Biochemist: Two sequences to start with. The target is the RNA 2',3'-cyclic phosphodiesterase from Lysobacter, perhaps only one domain of it: MTANPNPATTGGGHRLFFALWPTDDVRVALGRATHGVEMFVGAGRRTASEKHHLTLHFLGGWPAPPDDVIEQACDAAATVRADALRLVIDHAGGFAAARVGWLAPSANAGLEALWASLGRALDDAGIRYRSHERFTPHVTVLRNVRGRLAEVAIDPVPWSVHDFVLVHSHDGCYDIVDRWPLQP
The binder is a nanobody of 124 residues: QVQLVESGGGLVQAGGSLRLSCAASRRLSSEFVMAWFRQAPGKEREFVAKIDLSDGSTTYGDSVKGRFTISRDKGKNTVYLQMDSLKPEDTAVYYCAATRRYRSSDSEGGYYYWGQGTQVTVSS
Numbering runs straight along each chain. Where does the nanobody sit?

Structural biologist: On an acidic patch. One target helix offers Asp67, Asp68, Glu71, Cys74 and Asp75, and a neighbouring strand offers Val177 and Asp178. From the binder's CDR3, Arg100 forms salt bridges with target Glu71 and Asp178, and Arg103 forms one with Asp67. Tyr112 hydrogen-bonds to Asp68, Tyr113 to Glu71, and Tyr102 lies against Val177. From CDR1, Arg26 pairs with Asp75, Ser29 hydrogen-bonds to Asp178, and Glu31 rests against that same aspartate. The backbone of Gln1 also bonds to Asp75. All of this, structures and binding effects alike, is calculated; none of it has been measured.

Biochemist: Take CDR1 first, with E31Y/F32W. Glu31 touches target Asp178, and Phe32 only grazes it. What does the double substitution do?

Structural biologist: The predicted effect is strongly negative, so the baseline stays as it is. The model finds no placement it trusts for either new side chain. Both are large aromatics, and crowding is a possible reason, but the pair can't say which one is at fault.

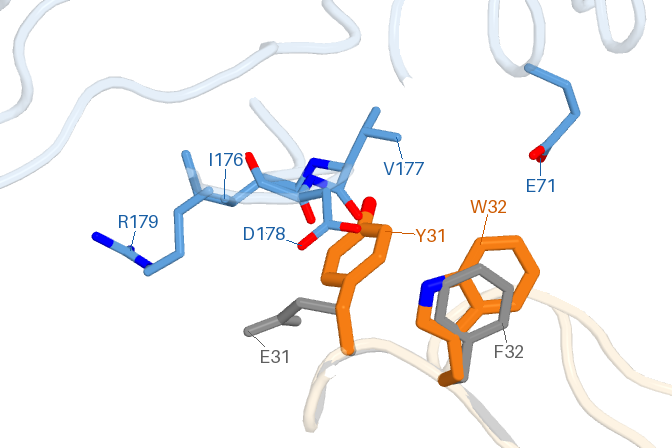
Close-up of E31Y/F32W laid onto the earlier pose, with the old side chains gray, the new ones orange and target residues Glu71, Ile176, Val177, Asp178 and Arg179 blue. The close-ups each come from a single predicted structure, whose polar contacts are dashed; only those that persist from model to model count as bonds in the text.

Biochemist: Now CDR3, with S105T/Y112K. Ser105 has no steady target contact, while Tyr112 covers target Asp67 and Glu71 and bonds to Asp68. Does a lysine suit all that acid?

Structural biologist: This mutant is much less likely to bind, by the model. Lys112 barely reaches Asp67, and the bond to Asp68 is gone. Binder Arg100 also shifts, leaning on Val177 rather than on Glu71. Thr105 still touches nothing steadily, so Y112K is the likelier culprit: a positive charge apparently doesn't replace the aromatic surface.

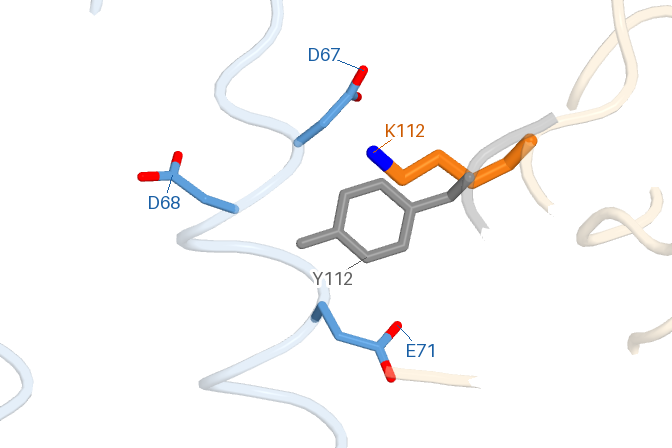
Close-up of Y112K with target residues Asp67, Asp68 and Glu71.

Biochemist: E31D/Y113I, then. The first keeps the negative charge beside target Asp178 on a shorter side chain; the second replaces a tyrosine that packs on and bonds to Glu71.

Structural biologist: It is predicted to be severely damaging, and neither new residue gets a reliable placement. Isoleucine can't hydrogen-bond through its side chain, so losing the Glu71 bond may contribute, though E31D could matter too.

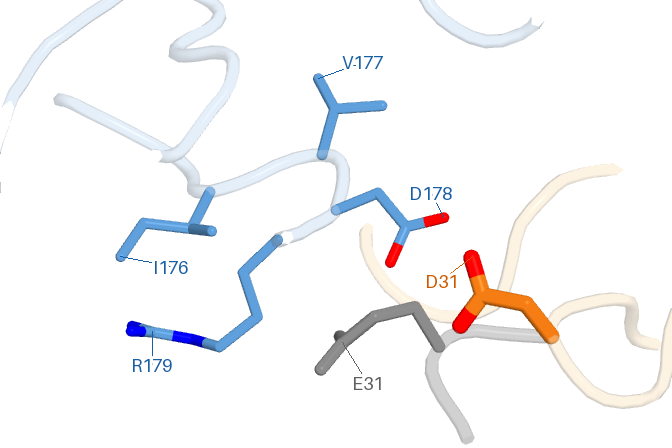
Close-up of E31D with target residues Ile176, Val177, Asp178 and Arg179.

Biochemist: What if both CDR3 arginines become prolines, R100P/R103P? Arg100 serves target Glu71, Cys74 and Asp178, and Arg103 serves Asp67.

Structural biologist: The model puts this mutant far below the baseline. It has no trustworthy pose at either position. Proline is uncharged, so the salt bridges to three acidic target residues can't form, which probably explains much of the loss. How it divides between the two sites is unknown.

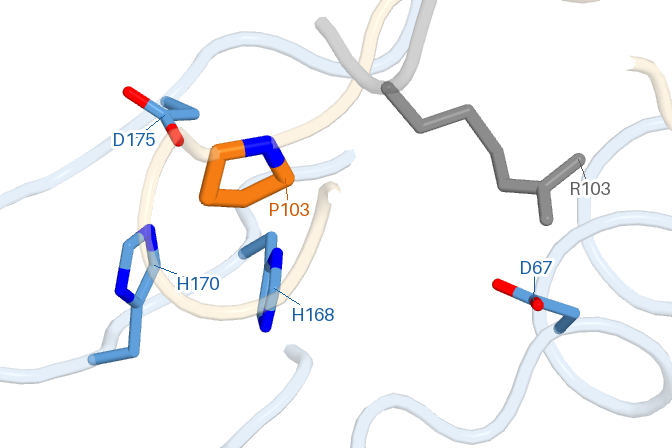
Close-up of R103P laid onto the earlier pose, with target residues Asp67, His168, His170 and Asp175.

Biochemist: Back to position 31, with a different partner: E31Y/S54G. Ser54 is in CDR2 and has no steady target contact.

Structural biologist: The predicted effect is positive, and this mutant becomes the baseline. Tyr31 now packs on target Ile176, Val177, Asp178 and Arg179 and hydrogen-bonds to Arg179, where Glu31 met only Asp178. A neutral aromatic in place of a negative charge beside an aspartate is a plausible reason. Gly54 makes no steady contact either, so its share is unclear. The result also casts suspicion on F32W in the earlier pair.

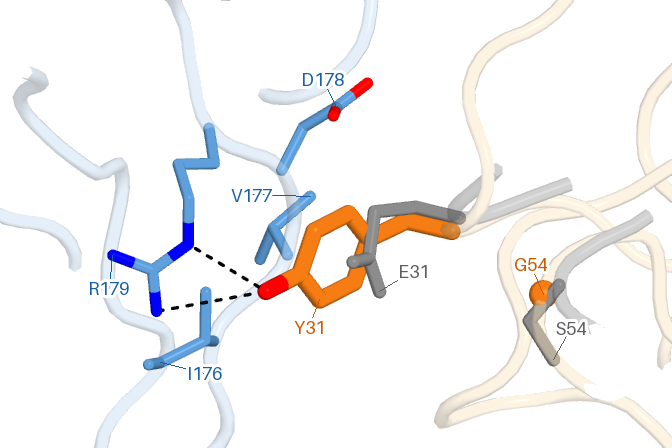
Close-up of E31Y/S54G with target residues Ile176, Val177, Asp178 and Arg179.

Biochemist: Does position 31 need the ring? Try Y31N/Y113P, which also changes the tyrosine that holds target Glu71.

Structural biologist: It is much less likely to bind, by the model, and neither residue is placed with confidence. Asparagine is polar but small, so it probably can't cover what Tyr31 covers, and proline can't supply a side-chain hydrogen bond to Glu71. The two losses can't be separated.

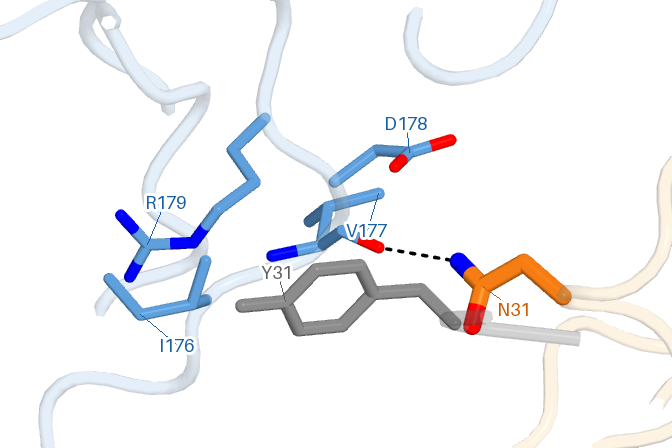
Close-up of Y31N with target residues Ile176, Val177, Asp178 and Arg179.

Biochemist: S29P/Y113I next. Ser29, in CDR1, hydrogen-bonds to target Asp178.

Structural biologist: Heavily damaging, on the prediction. The pose is unreliable at both sites. Neither proline nor isoleucine has a hydroxyl, so the bonds to Asp178 and Glu71 are both at risk. Y113I has now appeared in two failing pairs, but never alone.

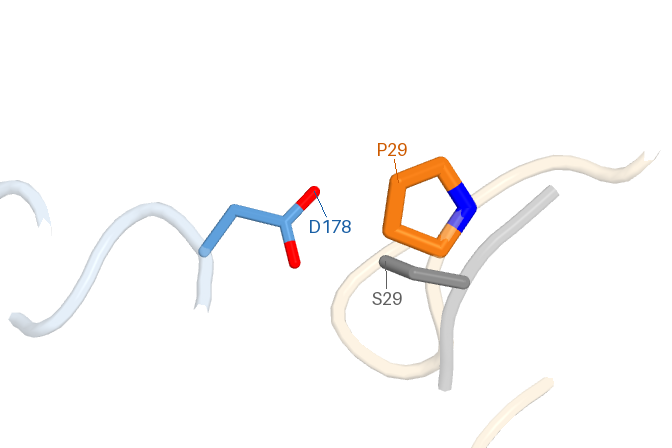
Close-up of S29P laid onto the earlier pose, with target residue Asp178.

Biochemist: Here are two serines without steady target contacts: S30D/S104A, one in CDR1 and one in CDR3.

Structural biologist: The substitutions are predicted to be advantageous, and the mutant is the new baseline. The contacts don't explain why, since neither Asp30 nor Ala104 touches the target steadily. Nor can the gain be assigned to one of them.

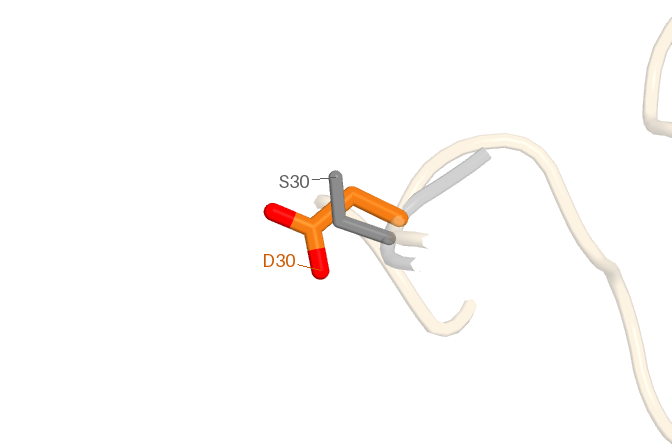
Close-up of S30D, with no target residue near enough to be drawn.

Biochemist: On that baseline, Y31N/Y112R. Tyr112 now packs on target Asp67, Asp68 and Glu71 and still bonds to Asp68.

Structural biologist: The predicted effect is strongly negative, with no dependable placement for either residue. Two aromatic rings go at once, one from each side of the interface, and that lost surface is a reasonable suspect.

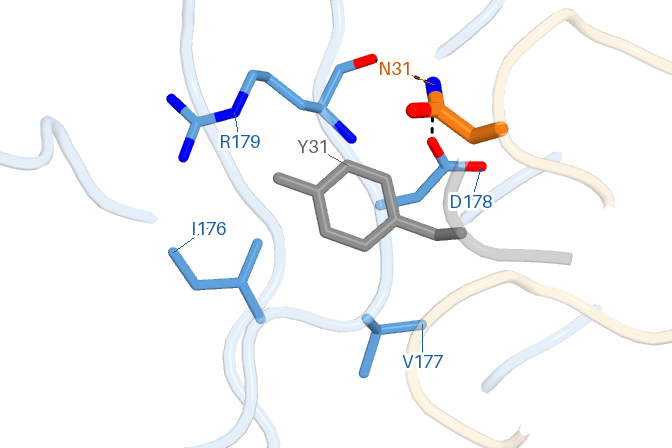
Close-up of Y31N with target residues Ile176, Val177, Asp178 and Arg179.

Biochemist: And Y102T/R103N, side by side in CDR3? Tyr102 now hydrogen-bonds to target Asp67 and packs on Ile70 and Val177, while Arg103 keeps its salt bridge to Asp67.

Structural biologist: The model rates it far less likely to bind and can't place either residue securely. Threonine is much smaller than tyrosine, and asparagine carries no charge to pair with Asp67. Either change could be responsible.

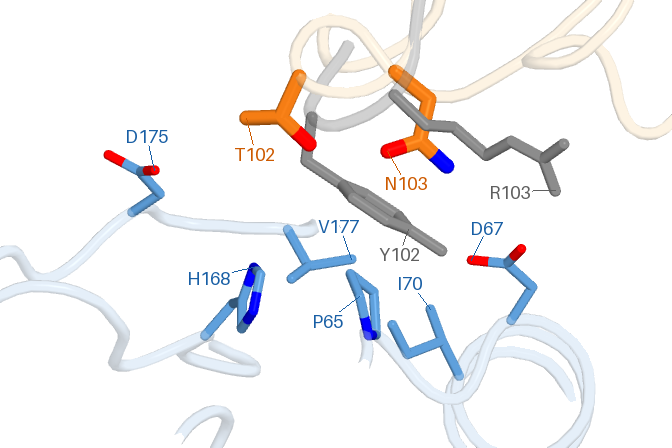
Close-up of Y102T/R103N laid onto the earlier pose, with target residues Pro65, Asp67, Ile70, His168, Asp175 and Val177.

Biochemist: Suppose position 31 stays large but loses its ring, while 112 gains a charge: Y31M/Y112R.

Structural biologist: Predicted to be badly damaging, and here the contacts are visible. Met31 keeps target Ile176 and Asp178 but loses Val177, Arg179 and the hydrogen bond. Arg112 packs on Asp67 and Glu71 and even gains a salt bridge with Asp68. Gln1's backbone bond to Asp75 disappears. The new salt bridge evidently doesn't make up for the losses.

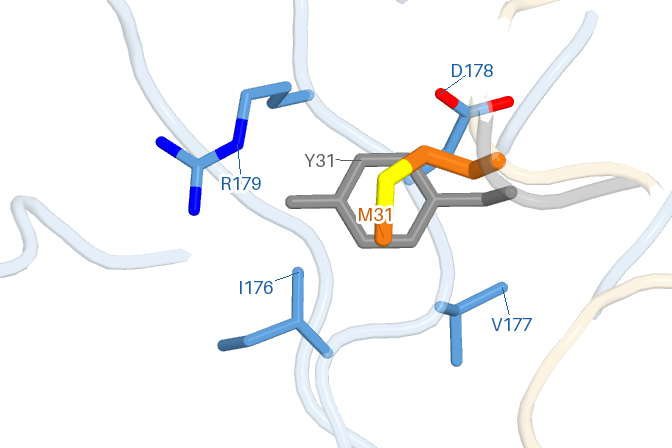
Close-up of Y31M with target residues Ile176, Val177, Asp178 and Arg179.

Biochemist: S29N/R103H is milder: one polar residue for another near target Asp178, and histidine for arginine at Asp67.

Structural biologist: Still a large predicted loss, with neither side chain placed confidently. Histidine is less reliably charged than arginine, which may weaken the pairing with Asp67. Asn29's part can't be isolated.

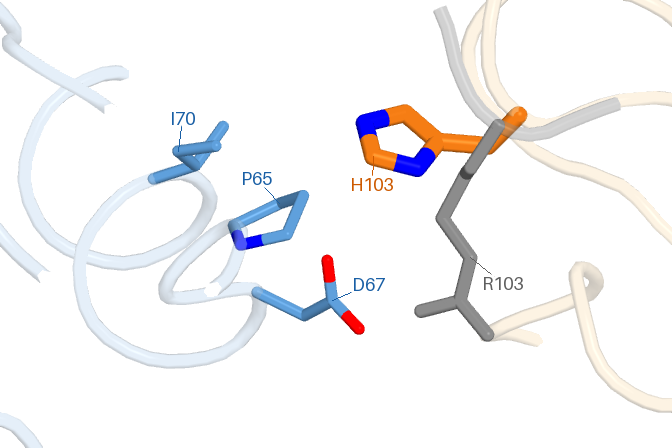
Close-up of R103H laid onto the earlier pose, with target residues Pro65, Asp67 and Ile70.

Biochemist: Y102D/Y112N removes two CDR3 tyrosines that both contact target Asp67.

Structural biologist: This mutant falls far behind the baseline in the predictions, and its pose isn't trustworthy. Asp102 would bring a negative charge towards Asp67, a likely repulsion, while Asn112 offers no ring.

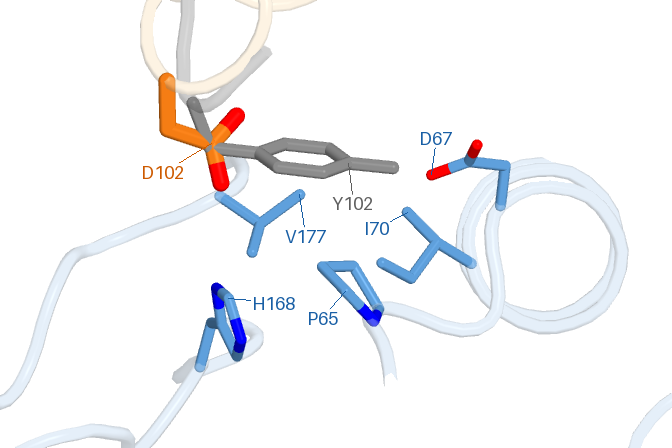
Close-up of Y102D laid onto the earlier pose, with target residues Pro65, Asp67, Ile70, His168 and Val177.

Biochemist: S29I/Y31F is subtler at 31, where the ring stays and only the hydroxyl goes.

Structural biologist: The predicted effect is strongly negative all the same, with no firm placement at either position. Both substitutions remove a hydroxyl, so the bonds to target Asp178 and Arg179 may both be missed. Whether Phe31 alone would be tolerated remains open.

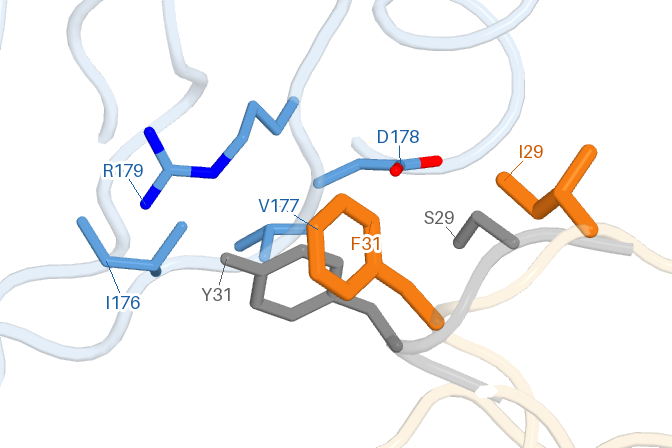
Close-up of S29I/Y31F with target residues Ile176, Val177, Asp178 and Arg179.

Biochemist: Y102N/Y112N avoids the added charge. Does that help?

Structural biologist: Not enough: it is much less likely to bind, by the model. Asn102 rests on target Asp175 instead of Asp67, Ile70 and Val177, and Asn112 only brushes Glu71. Small amides seem unable to replace the tyrosines' contact surface.

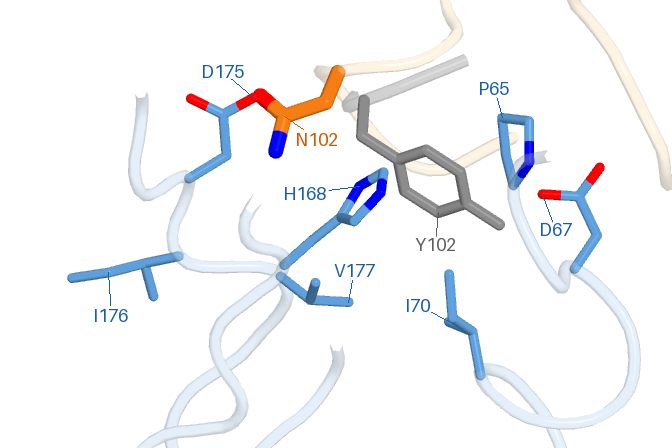
Close-up of Y102N with target residues Pro65, Asp67, Ile70, His168, Asp175, Ile176 and Val177.

Biochemist: Y102I/R103D puts a greasy side chain near target Ile70 and Val177, and an acid opposite Asp67.

Structural biologist: Predicted to be severely damaging, with neither residue convincingly placed. R103D turns an attraction to Asp67 into a probable repulsion. Ile102 can't be judged separately.

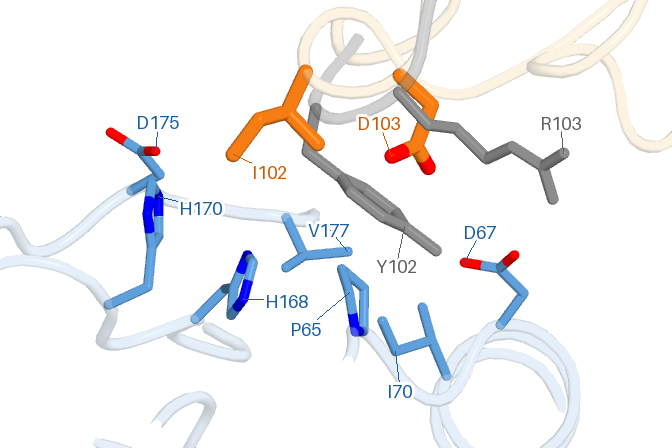
Close-up of Y102I/R103D laid onto the earlier pose, with target residues Pro65, Asp67, Ile70, His168, His170, Asp175 and Val177.

Biochemist: S29G/Y102F keeps the ring at 102 but drops both hydroxyls.

Structural biologist: The model again predicts a large loss and no reliable pose. The hydrogen bonds to target Asp178 and Asp67 are the obvious candidates, since neither new side chain can make them. The pair doesn't show which matters more.

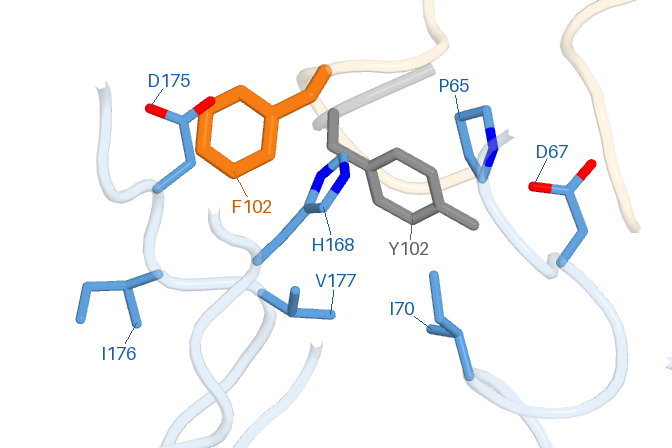
Close-up of Y102F laid onto the earlier pose, with target residues Pro65, Asp67, Ile70, His168, Asp175, Ile176 and Val177.

Biochemist: R26H/F32I, both in CDR1. In the current baseline, Arg26 only grazes target Asp75 and Phe32 only grazes Asp178.

Structural biologist: It is far less likely to bind, on the prediction. Both slight contacts vanish and the whole pose shifts. Such small contacts don't explain so large a drop, and the cause can't be pinned to either residue.

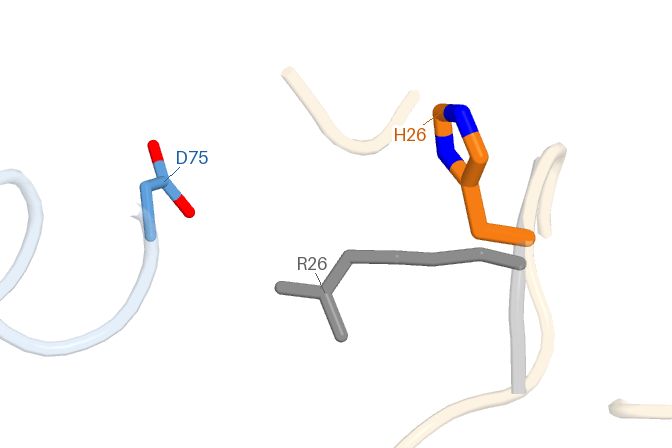
Close-up of R26H with target residue Asp75.

Biochemist: Which design stands at the end?

Structural biologist: The one carrying E31Y/S54G and S30D/S104A, predicted to be far better than the start: QVQLVESGGGLVQAGGSLRLSCAASRRLSDYFVMAWFRQAPGKEREFVAKIDLGDGSTTYGDSVKGRFTISRDKGKNTVYLQMDSLKPEDTAVYYCAATRRYRASDSEGGYYYWGQGTQVTVSS

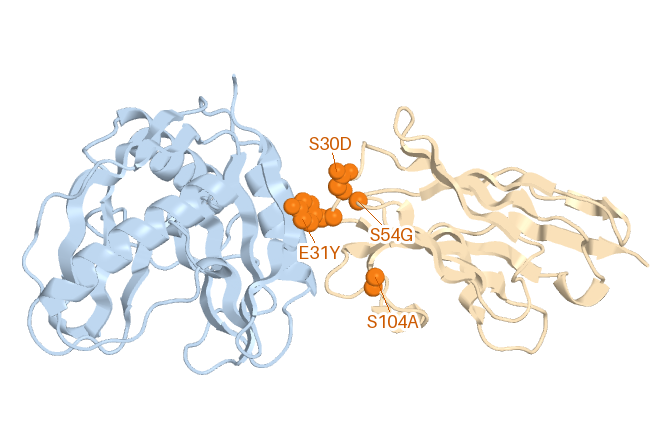
The whole final complex, with the target pale blue, the binder pale orange and the side chains that differ from the start as orange spheres.

Biochemist: So what does this target want from a binder?

Structural biologist: The predictions favor positive charge and tyrosines, each in its place. Arginines at 100 and 103 answer target Glu71, Asp178 and Asp67; every mutant that removes them fares far worse, though always with a second change. Tyrosines suit 31, 102, 112 and 113, where they combine surface with hydrogen bonding. At 112, neither lysine nor arginine substitutes well, so more positive charge isn't automatically better. Ser29 is best kept for its bond to Asp178, and Phe32 is best left alone, though the evidence at both comes only from pairs.

Biochemist: And what should a designer avoid?

Structural biologist: Acidic side chains facing target Asp67 or Asp178, and small or ringless replacements for the contact tyrosines. Away from direct contact, S54G, S30D and S104A sit in improved designs, but their separate effects remain unknown.